Designing a minibinder against a bacterial alanine acetyltransferase

The target is an alanine acetyltransferase from Bacillus manliponensis, or possibly one domain of it. The binding site spans helices, strands and loops, and mixes aromatic and aliphatic side chains with several acidic ones. Nothing here is measured: every structure and every effect is a computed prediction.

Target sequence: MQNNILGKDLALVTERLLLRPLKLEDVSDVFDYASNSNIATYTVWEVHETIHESEQFVKSILNQYEKTEMAAYGIELKKERKIVGTCGFITYDKHNHKAELAYALSPKYWGKGLAIEAAKAWVKYGFEELGLNRIEAGCHAGNFSSEKVMKRLGMRYEGTLRKDMFVKGKYRDTKVYAILKEDYKEEV

Starting binder, 63 residues: DKIDIFRSEENRKAIYDMFERELRKIKSEDGLKVLEKFRKAKDPEENYKLFKELSYFLMTRIL

Structure prediction before any mutation:
Amino acid sequence: MQNNILGKDLALVTERLLLRPLKLEDVSDVFDYASNSNIATYTVWEVHETIHESEQFVKSILNQYEKTEMAAYGIELKKERKIVGTCGFITYDKHNHKAELAYALSPKYWGKGLAIEAAKAWVKYGFEELGLNRIEAGCHAGNFSSEKVMKRLGMRYEGTLRKDMFVKGKYRDTKVYAILKEDYKEEV
Amino acid sequence: DKIDIFRSEENRKAIYDMFERELRKIKSEDGLKVLEKFRKAKDPEENYKLFKELSYFLMTRIL
């Protein structure tokens, strides 16, 4: 299966993480984090009440891997061999050499630097292997934890889109961040 | 009440427009097919069920 430029069966490896495509056997791990009410505070989607809902998500992303150039990968915590979230490029604009980065992490694993570790791997891949010039990310204006990740990635604030999305009965503002190739330094 | 959101035509249009934009960004043809069913749905309970299906395509992002 190839949904990005990593090629068939390739993955990104970090100190603690393996970033790889989701698989059907990951449904139980996905349900574990998708059923935690804390993850859905700022999401479009509602917490999963049944494992069947998590199965539907995994099937949908497997289909996206088949039909699109980019979809987010699973975050596997190597020590536990457990999927604990997703991270990767969710849009890819080849003509303009830019992509949008997104991430979601199980609330059980917050505060350990795992989201930024995963996101840094994708930023490195985007600039060094894909030849991107620009990597974007966005978050709900009230999602300070997600904003903190973007700042720690070295992204710069570019603006707030007022009433950008209608989510769970309310219009929500989106903060936009980006990092450019010229601001990126390869880590030693 | 989560279903009450879908009783308003204005809310349904706002939800439709948001999903259309996001699903086109990720190039989800299957998501867009579900979205057409959402547009044609005849009652708020069906809209809510289809909304949940639509949301599965966007689960890789926290906002």
């Amino acid at each position: 299966m190839q949904n990005n430029i990593l090629g068939k069966d390739l993955a990104l490896v970090t100190e603690r993480l393996l970033l790889r495509p989701l698989k059907l056997e990951d449904v139980s791990d996905v349900f574990d984090y998708a059923s935690n009410s804390n993850i859905a505070t700022y999401t479009v989607w509602e917490v999963h009440e049944t494992i069947h809902e998590s199965e539907q998500f995994v099937k949908s992303i497997l289909n996206q891997y088949e039909k699109t150039e980019m979809a987010a990968y699973g975050i596997e915590l190597k020590k536990e061999r457990k999927i604990v979230g997703t991270c990767g490029f969710i849009t890819y604009d080849k003509h303009n050499h830019k992509a949008e980065l997104a991430y979601a992490l199980s609330p059980k694993y917050w505060g350990k630097g795992l989201a930024i570790e995963a996101a840094k791997a994708w930023v490195k891949y985007g600039f060094e292997e894909l030849g991107l010039n620009r990597i974007e990310a966005g978050c709900h204006a009230g999602n300070f934890s997600s904003e903190k990740v973007m700042k720690r990635l070295g992204m710069r604030y570019e603006g707030t889109l007022r009433k950008d999305m209608f989510v769970k009965g309310k219009y929500r503002d989106t903060k936009v961040y980006a990092i450019l190739k010229e601001d990126y330094k390869e880590e030693v | 009440d989560k279903i009450d959101i879908f009783r308003s035509e204005e809310n349904r249009k706002a939800i439709y427009d948001m999903f259309e934009r996001e699903l086109r960004k990720i190039k989800s043809e299957d998501g867009l097919k579900v979205l057409e069913k959402f547009r044609k749905a005849k009652d708020p309970e069906e809209n809510y069920k289809l909304f949940k299906e639509l949301s599965y395509f966007l689960m890789t992002r926290i906002l």

Each step mutates the reference, meaning the best design so far, and is compared with it. Mutations are always in the binder, and the residues they touch are the target's.

1. Isoleucine 26 to threonine, with lysine 52 to tyrosine: good idea or bad idea for binding? Ile26, in the binder's second helix, grazes Gln64, Thr68, Ile90 and Thr91, while Lys52, in its fourth, forms a salt bridge with Glu53. Bad idea; predicted binding drops sharply, and the reference stays. The variant has no reliable pose, so its contacts are unknown. Losing the positive charge beside Glu53 may contribute.

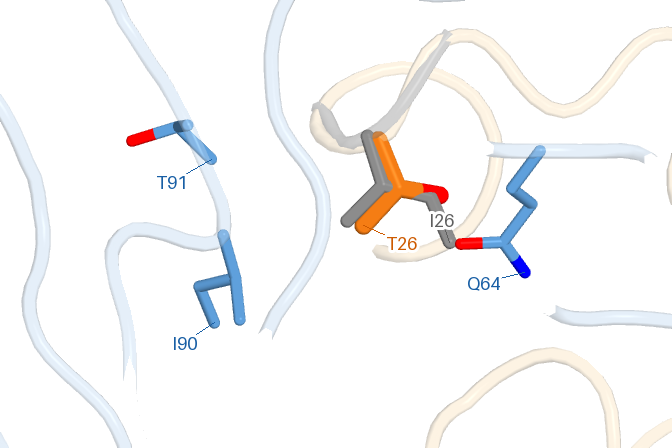
Isoleucine 26 to threonine, laid onto the earlier pose near Gln64, Ile90 and Thr91, with the old side chain gray, the new one orange and target residues blue. Dashes in these pictures mark polar contacts in a single prediction; the text goes by what most predictions agree on, which may be fewer bonds.

2. Would you expect isoleucine 15 to alanine, isoleucine 62 to alanine and leucine 63 to phenylalanine to loosen the binder's hold? Ile15, in the second helix, rests on Phe166. In the binder's tail loop, Ile62 touches Ile39, Thr43 and Ala104, and Leu63 touches Met165 and makes a backbone hydrogen bond to Asn143. No, the predicted hold is about the same, and the reference stays. Ala15 and Phe63 keep the old contacts, while Ala62 keeps only Ala104. Small effects may cancel.

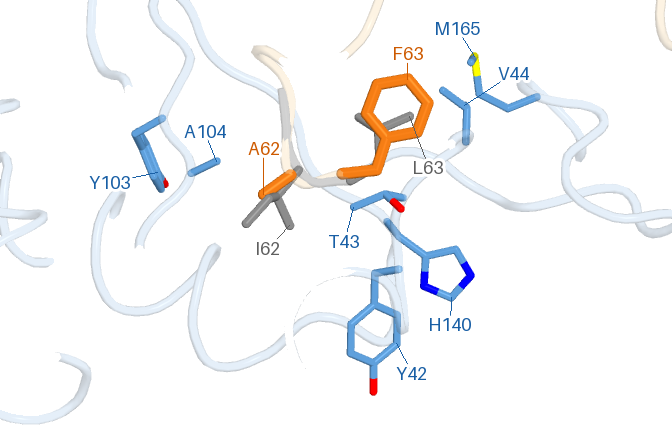
Leucine 63 to phenylalanine and isoleucine 62 to alanine, with Thr43, Ala104 and Met165.

3. Do threonine 60 to phenylalanine and leucine 63 to tyrosine compromise binding? Thr60, also in the tail, touches Phe57, Ala72 and Thr86, while Leu63 meets Met165 and Asn143. They don't; predicted binding strengthens, and this becomes the reference. Phe60 lies against Ala72 and Ile90. Tyr63 keeps leucine's partners, adding His140 and a backbone hydrogen bond with Tyr42. The rings plausibly cover these surfaces better, though neither can take sole credit.

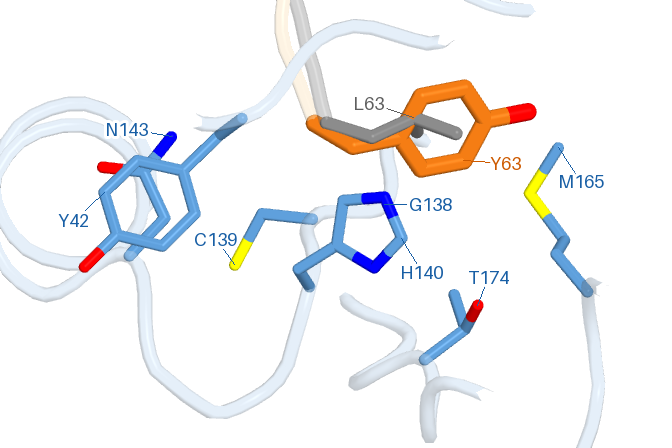
Leucine 63 to tyrosine, with Tyr42, His140, Asn143 and Met165.

4. What do lysine 25 to glutamate, tyrosine 56 to arginine and phenylalanine 60 to methionine do to complex formation? Lys25, in the second helix, touches Thr91 and pairs with Glu100. Tyr56, in the fourth, contacts His48, Gln56 and Phe57 and hydrogen bonds to Glu53. Phe60 covers Ala72 and Ile90. Complex formation is predicted to be strongly disfavoured, so the reference stands. Met60 keeps its partners, and Arg56 pairs with Glu53 but leaves His48 and Phe57. Glu25 sits near the like-charged Glu100. Repulsion and lost packing are both suspects.

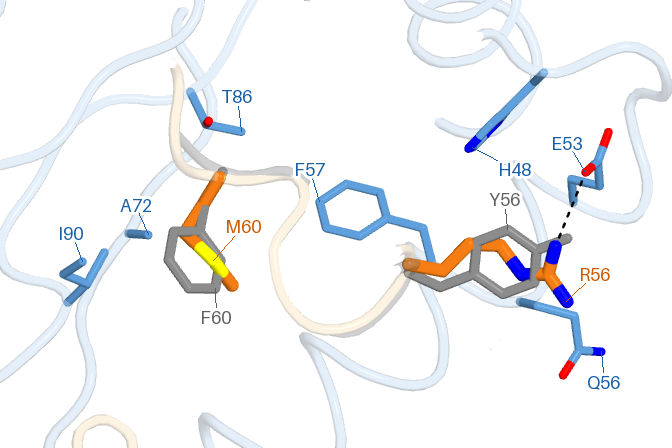
Phenylalanine 60 to methionine and tyrosine 56 to arginine, with Glu53, Phe57, Ala72 and Ile90.

5. What does lysine 27 to arginine mean for target engagement? Lys27, in a loop after the second helix, only brushes Gln64 and Thr68. Predicted engagement hardly changes, and the reference stays. Arg27 settles against Thr68, but the charge is conserved and the extra contact seems to add little.

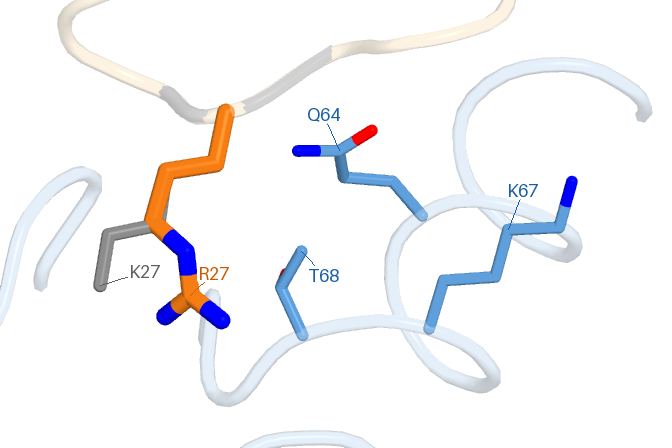
Lysine 27 to arginine, with Gln64, Lys67 and Thr68.

6. Does the methionine 59 to alanine variant hold the target more tightly? Met59 begins the tail, lying against Trp45, His48 and Phe57. Seemingly not; its predicted grip loosens, and the reference stays. Ala59 reaches only Phe57, and the binder's Lys25 loses its salt bridge with Glu100. In this setting, the shorter side chain may leave the aromatic patch poorly covered.

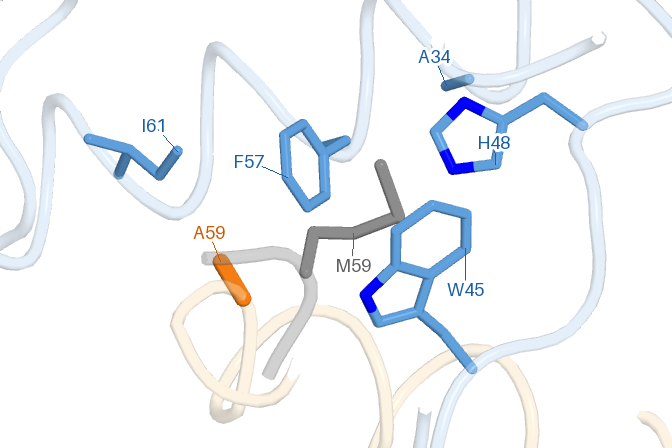
Methionine 59 to alanine, with Trp45, His48 and Phe57.

7. Is aspartate 30 to tyrosine a good idea or a bad one? Asp30, in the third helix, hydrogen bonds to Asn63 and pairs with Lys67. A bad one; predicted binding falls steeply, and the mutation is dropped. Tyr30 finds no lasting partner, and the binder's Tyr56 loses its hydrogen bond to Glu53. A bulky neutral ring probably fits this polar spot poorly.

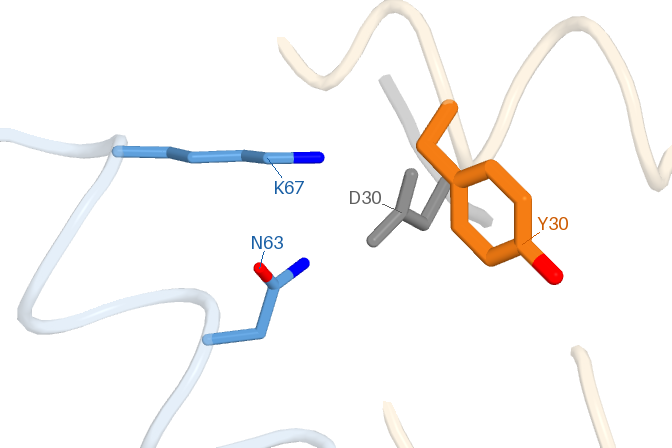
Aspartate 30 to tyrosine, with Asn63 and Lys67.

8. Would you expect lysine 27 to leucine and tyrosine 56 to isoleucine to loosen the hold? Lys27 skims Gln64 and Thr68, while Tyr56 contacts His48, Glu53, Gln56 and Phe57. Yes, the predicted hold loosens greatly, and the reference stays. Leu27 grazes Gln64, and Ile56 keeps only Gln56 and Phe57. Salt bridges to Glu100 and Lys67 also vanish, suggesting a wider disturbance that cannot be pinned on either mutation.

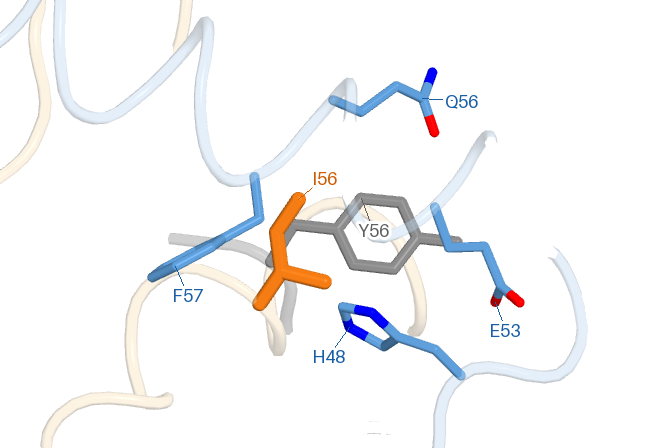
Tyrosine 56 to isoleucine, with His48, Glu53, Gln56 and Phe57.

9. Does methionine 59 to phenylalanine compromise binding? Met59 lies against Trp45, His48 and Phe57. Yes, predicted binding is weaker, and the reference stays. Despite its size, Phe59 touches only Phe57. A rigid ring may be unable to settle where the flexible methionine does.

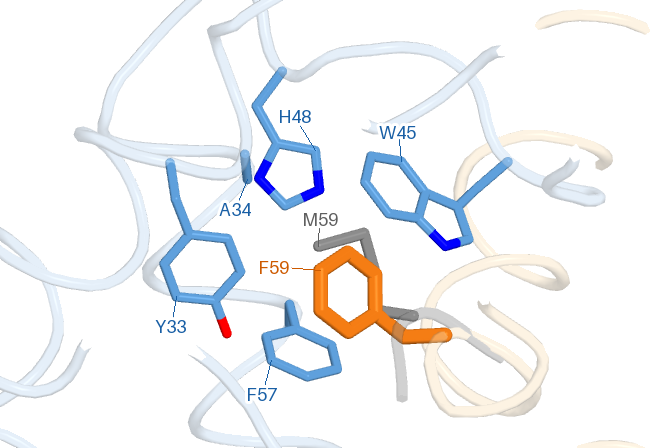
Methionine 59 to phenylalanine, with Trp45, His48 and Phe57.

10. How does isoleucine 62 to lysine affect complex formation? Ile62 nestles among Ile39, Tyr42, Thr43 and Ala104. Complex formation is predicted to be disfavoured, so isoleucine stays. Lys62 leaves those partners and touches Tyr103. This largely nonpolar pocket, which accepts alanine among the mutations of step 2, probably suits a charge badly.

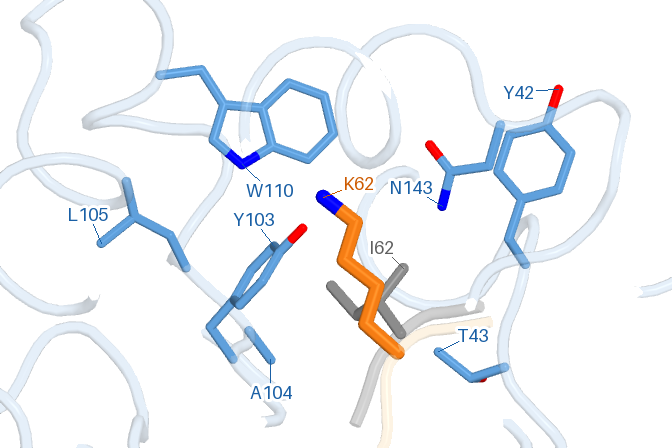
Isoleucine 62 to lysine, with Tyr42, Thr43, Tyr103 and Ala104.

11. What follows for engagement from arginine 21 to lysine, serine 55 to glycine and tyrosine 56 to isoleucine? Arg21, in the second helix, pairs with Asp164 and hydrogen bonds to its backbone. Ser55, in the fourth, touches Trp45, and Tyr56 contacts His48, Glu53, Gln56 and Phe57. Engagement is predicted to be stronger, and this becomes the reference. Lys21 keeps the salt bridge, Gly55 scarcely meets Trp45, and Ile56 retains all but His48. The binder's Lys52 gains Glu49, Leu58 makes a backbone hydrogen bond to Trp45, and Met59 reaches Tyr33, although Asp30 loses Lys67. Smaller side chains may let the fourth helix reseat. Given step 8, the effect of Ile56 seems to depend on the accompanying mutations.

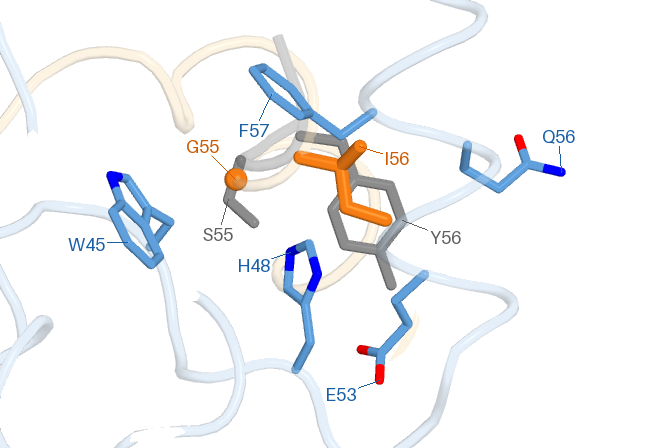
Tyrosine 56 to isoleucine and serine 55 to glycine, with Trp45, Glu53, Gln56 and Phe57.

12. Does the isoleucine 26 to valine variant hold on more tightly? Ile26 now makes a backbone hydrogen bond to Gln64. Seemingly not; its predicted grip stays similar, and the reference is kept. Val26 preserves that bond and touches Ile90, as seems reasonable for so similar a side chain.

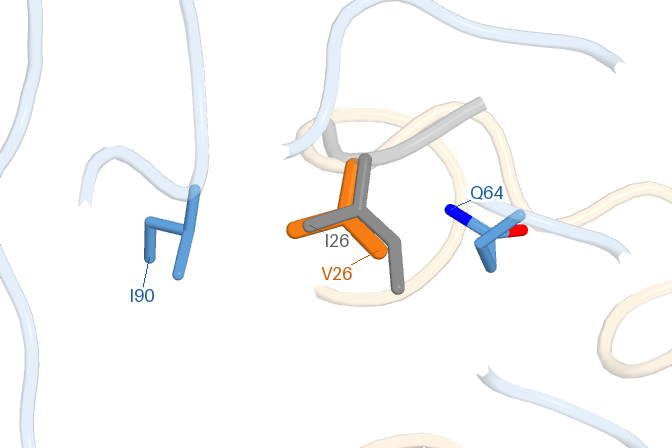
Isoleucine 26 to valine, with Gln64 and Ile90.

13. Lysine 21 to arginine, with methionine 59 to proline: good idea or bad? Lys21 pairs with Asp164, and Met59 now touches Tyr33, Ala34, Trp45, His48 and Phe57. Bad idea; predicted binding plunges, and the reference stays. Arg21 regains its hydrogen bond to Asp164, but Pro59 moves to Ile90 while the binder's Phe60 shifts onto Tyr33, Ala34 and Trp45. Proline's constrained backbone may reroute the tail, though it is not tested alone.

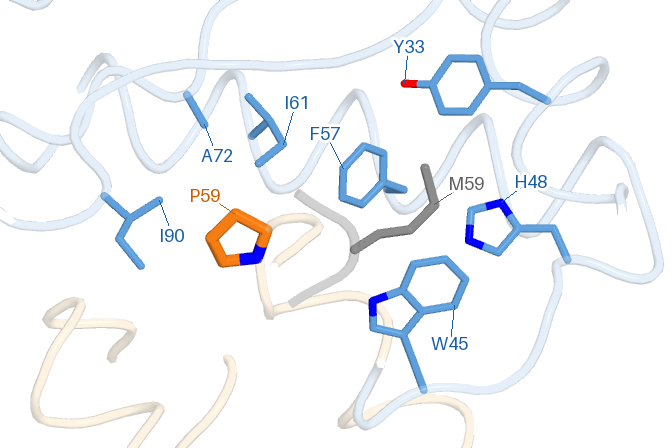
Methionine 59 to proline, with Tyr33, Trp45, Phe57 and Ile90.

14. Would you expect methionine 59 to arginine to loosen the hold? Met59 sits among Tyr33, Ala34, Trp45, His48 and Phe57. Yes, the predicted hold is far looser, and the reference stays. Arg59 hydrogen bonds to His48 and keeps Trp45 and Phe57, but loses Tyr33 and Ala34. Burying a charge in this aromatic pocket probably costs more than the bond repays.

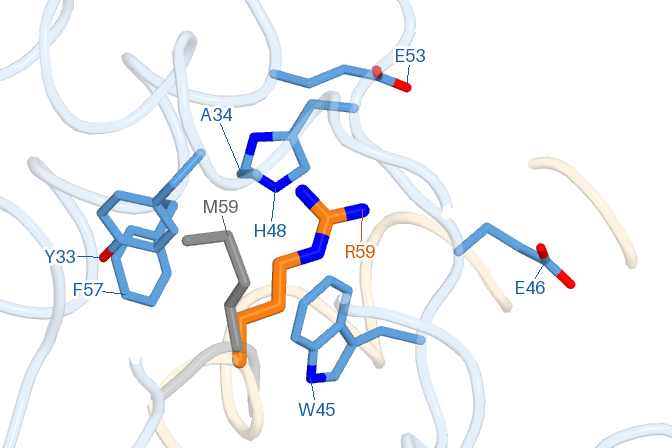
Methionine 59 to arginine, with Tyr33, Ala34, Trp45, His48 and Phe57.

15. Does phenylalanine 51 to tyrosine compromise binding? Phe51, in the fourth helix, leans on Glu46. No, predicted binding is essentially intact, and the reference stays. Tyr51 adds a hydrogen bond to the backbone of Val44, but the binder's Leu58 loses its bond to Trp45, perhaps an even trade.

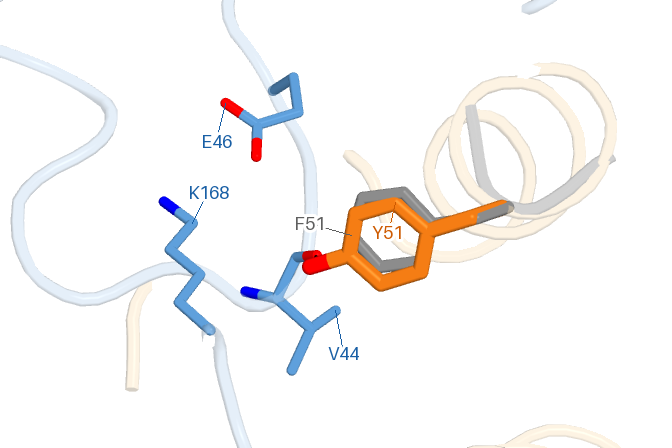
Phenylalanine 51 to tyrosine, with Val44 and Glu46.

16. What does methionine 59 to alanine do to complex formation in the present reference? Met59 touches Tyr33, Ala34, Trp45, His48 and Phe57. Complex formation is predicted to be favoured, and this becomes the reference. Ala59 touches only Trp45 and Phe57, so the contacts do not explain the gain. The reversal from step 6 suggests that the mutations of step 11 change what fits here.

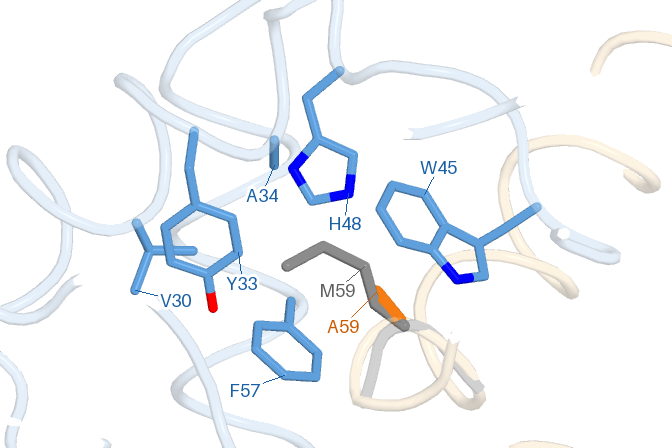
Methionine 59 to alanine, with Tyr33, Trp45, His48 and Phe57.

17. What does lysine 52 to glutamate mean for engagement? Lys52 forms salt bridges with Glu49 and Glu53. Predicted engagement is much weaker, and the reference stays. Glu52 loses both bridges and sits close to Glu49, so attraction likely turns to repulsion.

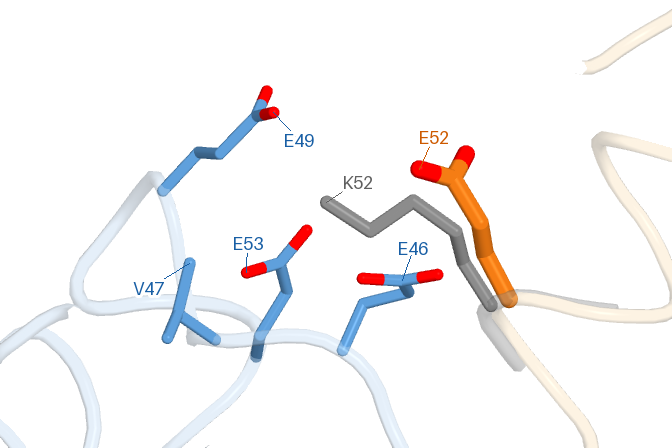
Lysine 52 to glutamate, with Glu49 and Glu53.

The best design comes from step 16 and carries the new Lys21, Gly55, Ile56, Ala59, Phe60 and Tyr63. It is predicted to bind far better than the start, with a confidently modelled interface.

Final binder: DKIDIFRSEENRKAIYDMFEKELRKIKSEDGLKVLEKFRKAKDPEENYKLFKELGIFLAFRIY

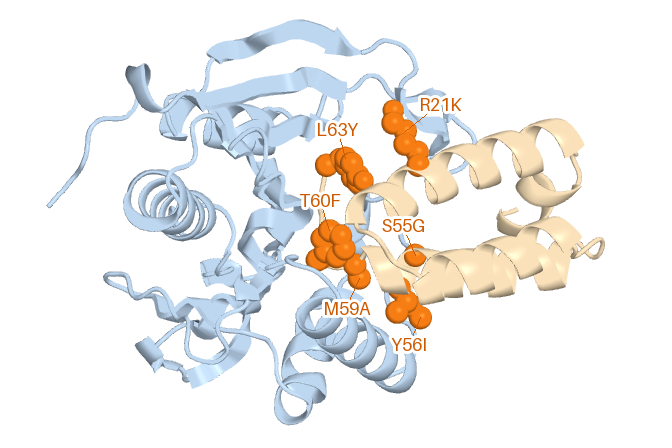
The final complex, with the target pale blue, the binder pale orange and side chains that differ from the start as orange spheres.

The predictions favour a binder whose fourth helix and tail carry much of the interface. Its Phe60 covers the target's Phe57, Met70, Ala72 and Ile90, and its Tyr63 meets Val44, His140 and Met165; these two rings are favoured as a pair. Position 62 suits a nonpolar side chain, and backbone hydrogen bonds along the tail help seat it. The binder's second helix adds packing on Met165 and Phe166.

The target's acidic residues appear to want positive partners: binder Lys52 for Glu49 and Glu53, Lys25 and Arg61 for Glu100, and Lys21 for Asp164. Evidence is clearest at position 52. At position 59, alanine is favoured only once Lys21, Gly55 and Ile56 are present, and methionine does better before then.

The predictions discourage glutamate at binder position 52, tyrosine at 30, lysine at 62, and phenylalanine or arginine at 59. Glutamate at 25 and proline at 59 are also suspect, though each appears only alongside other mutations.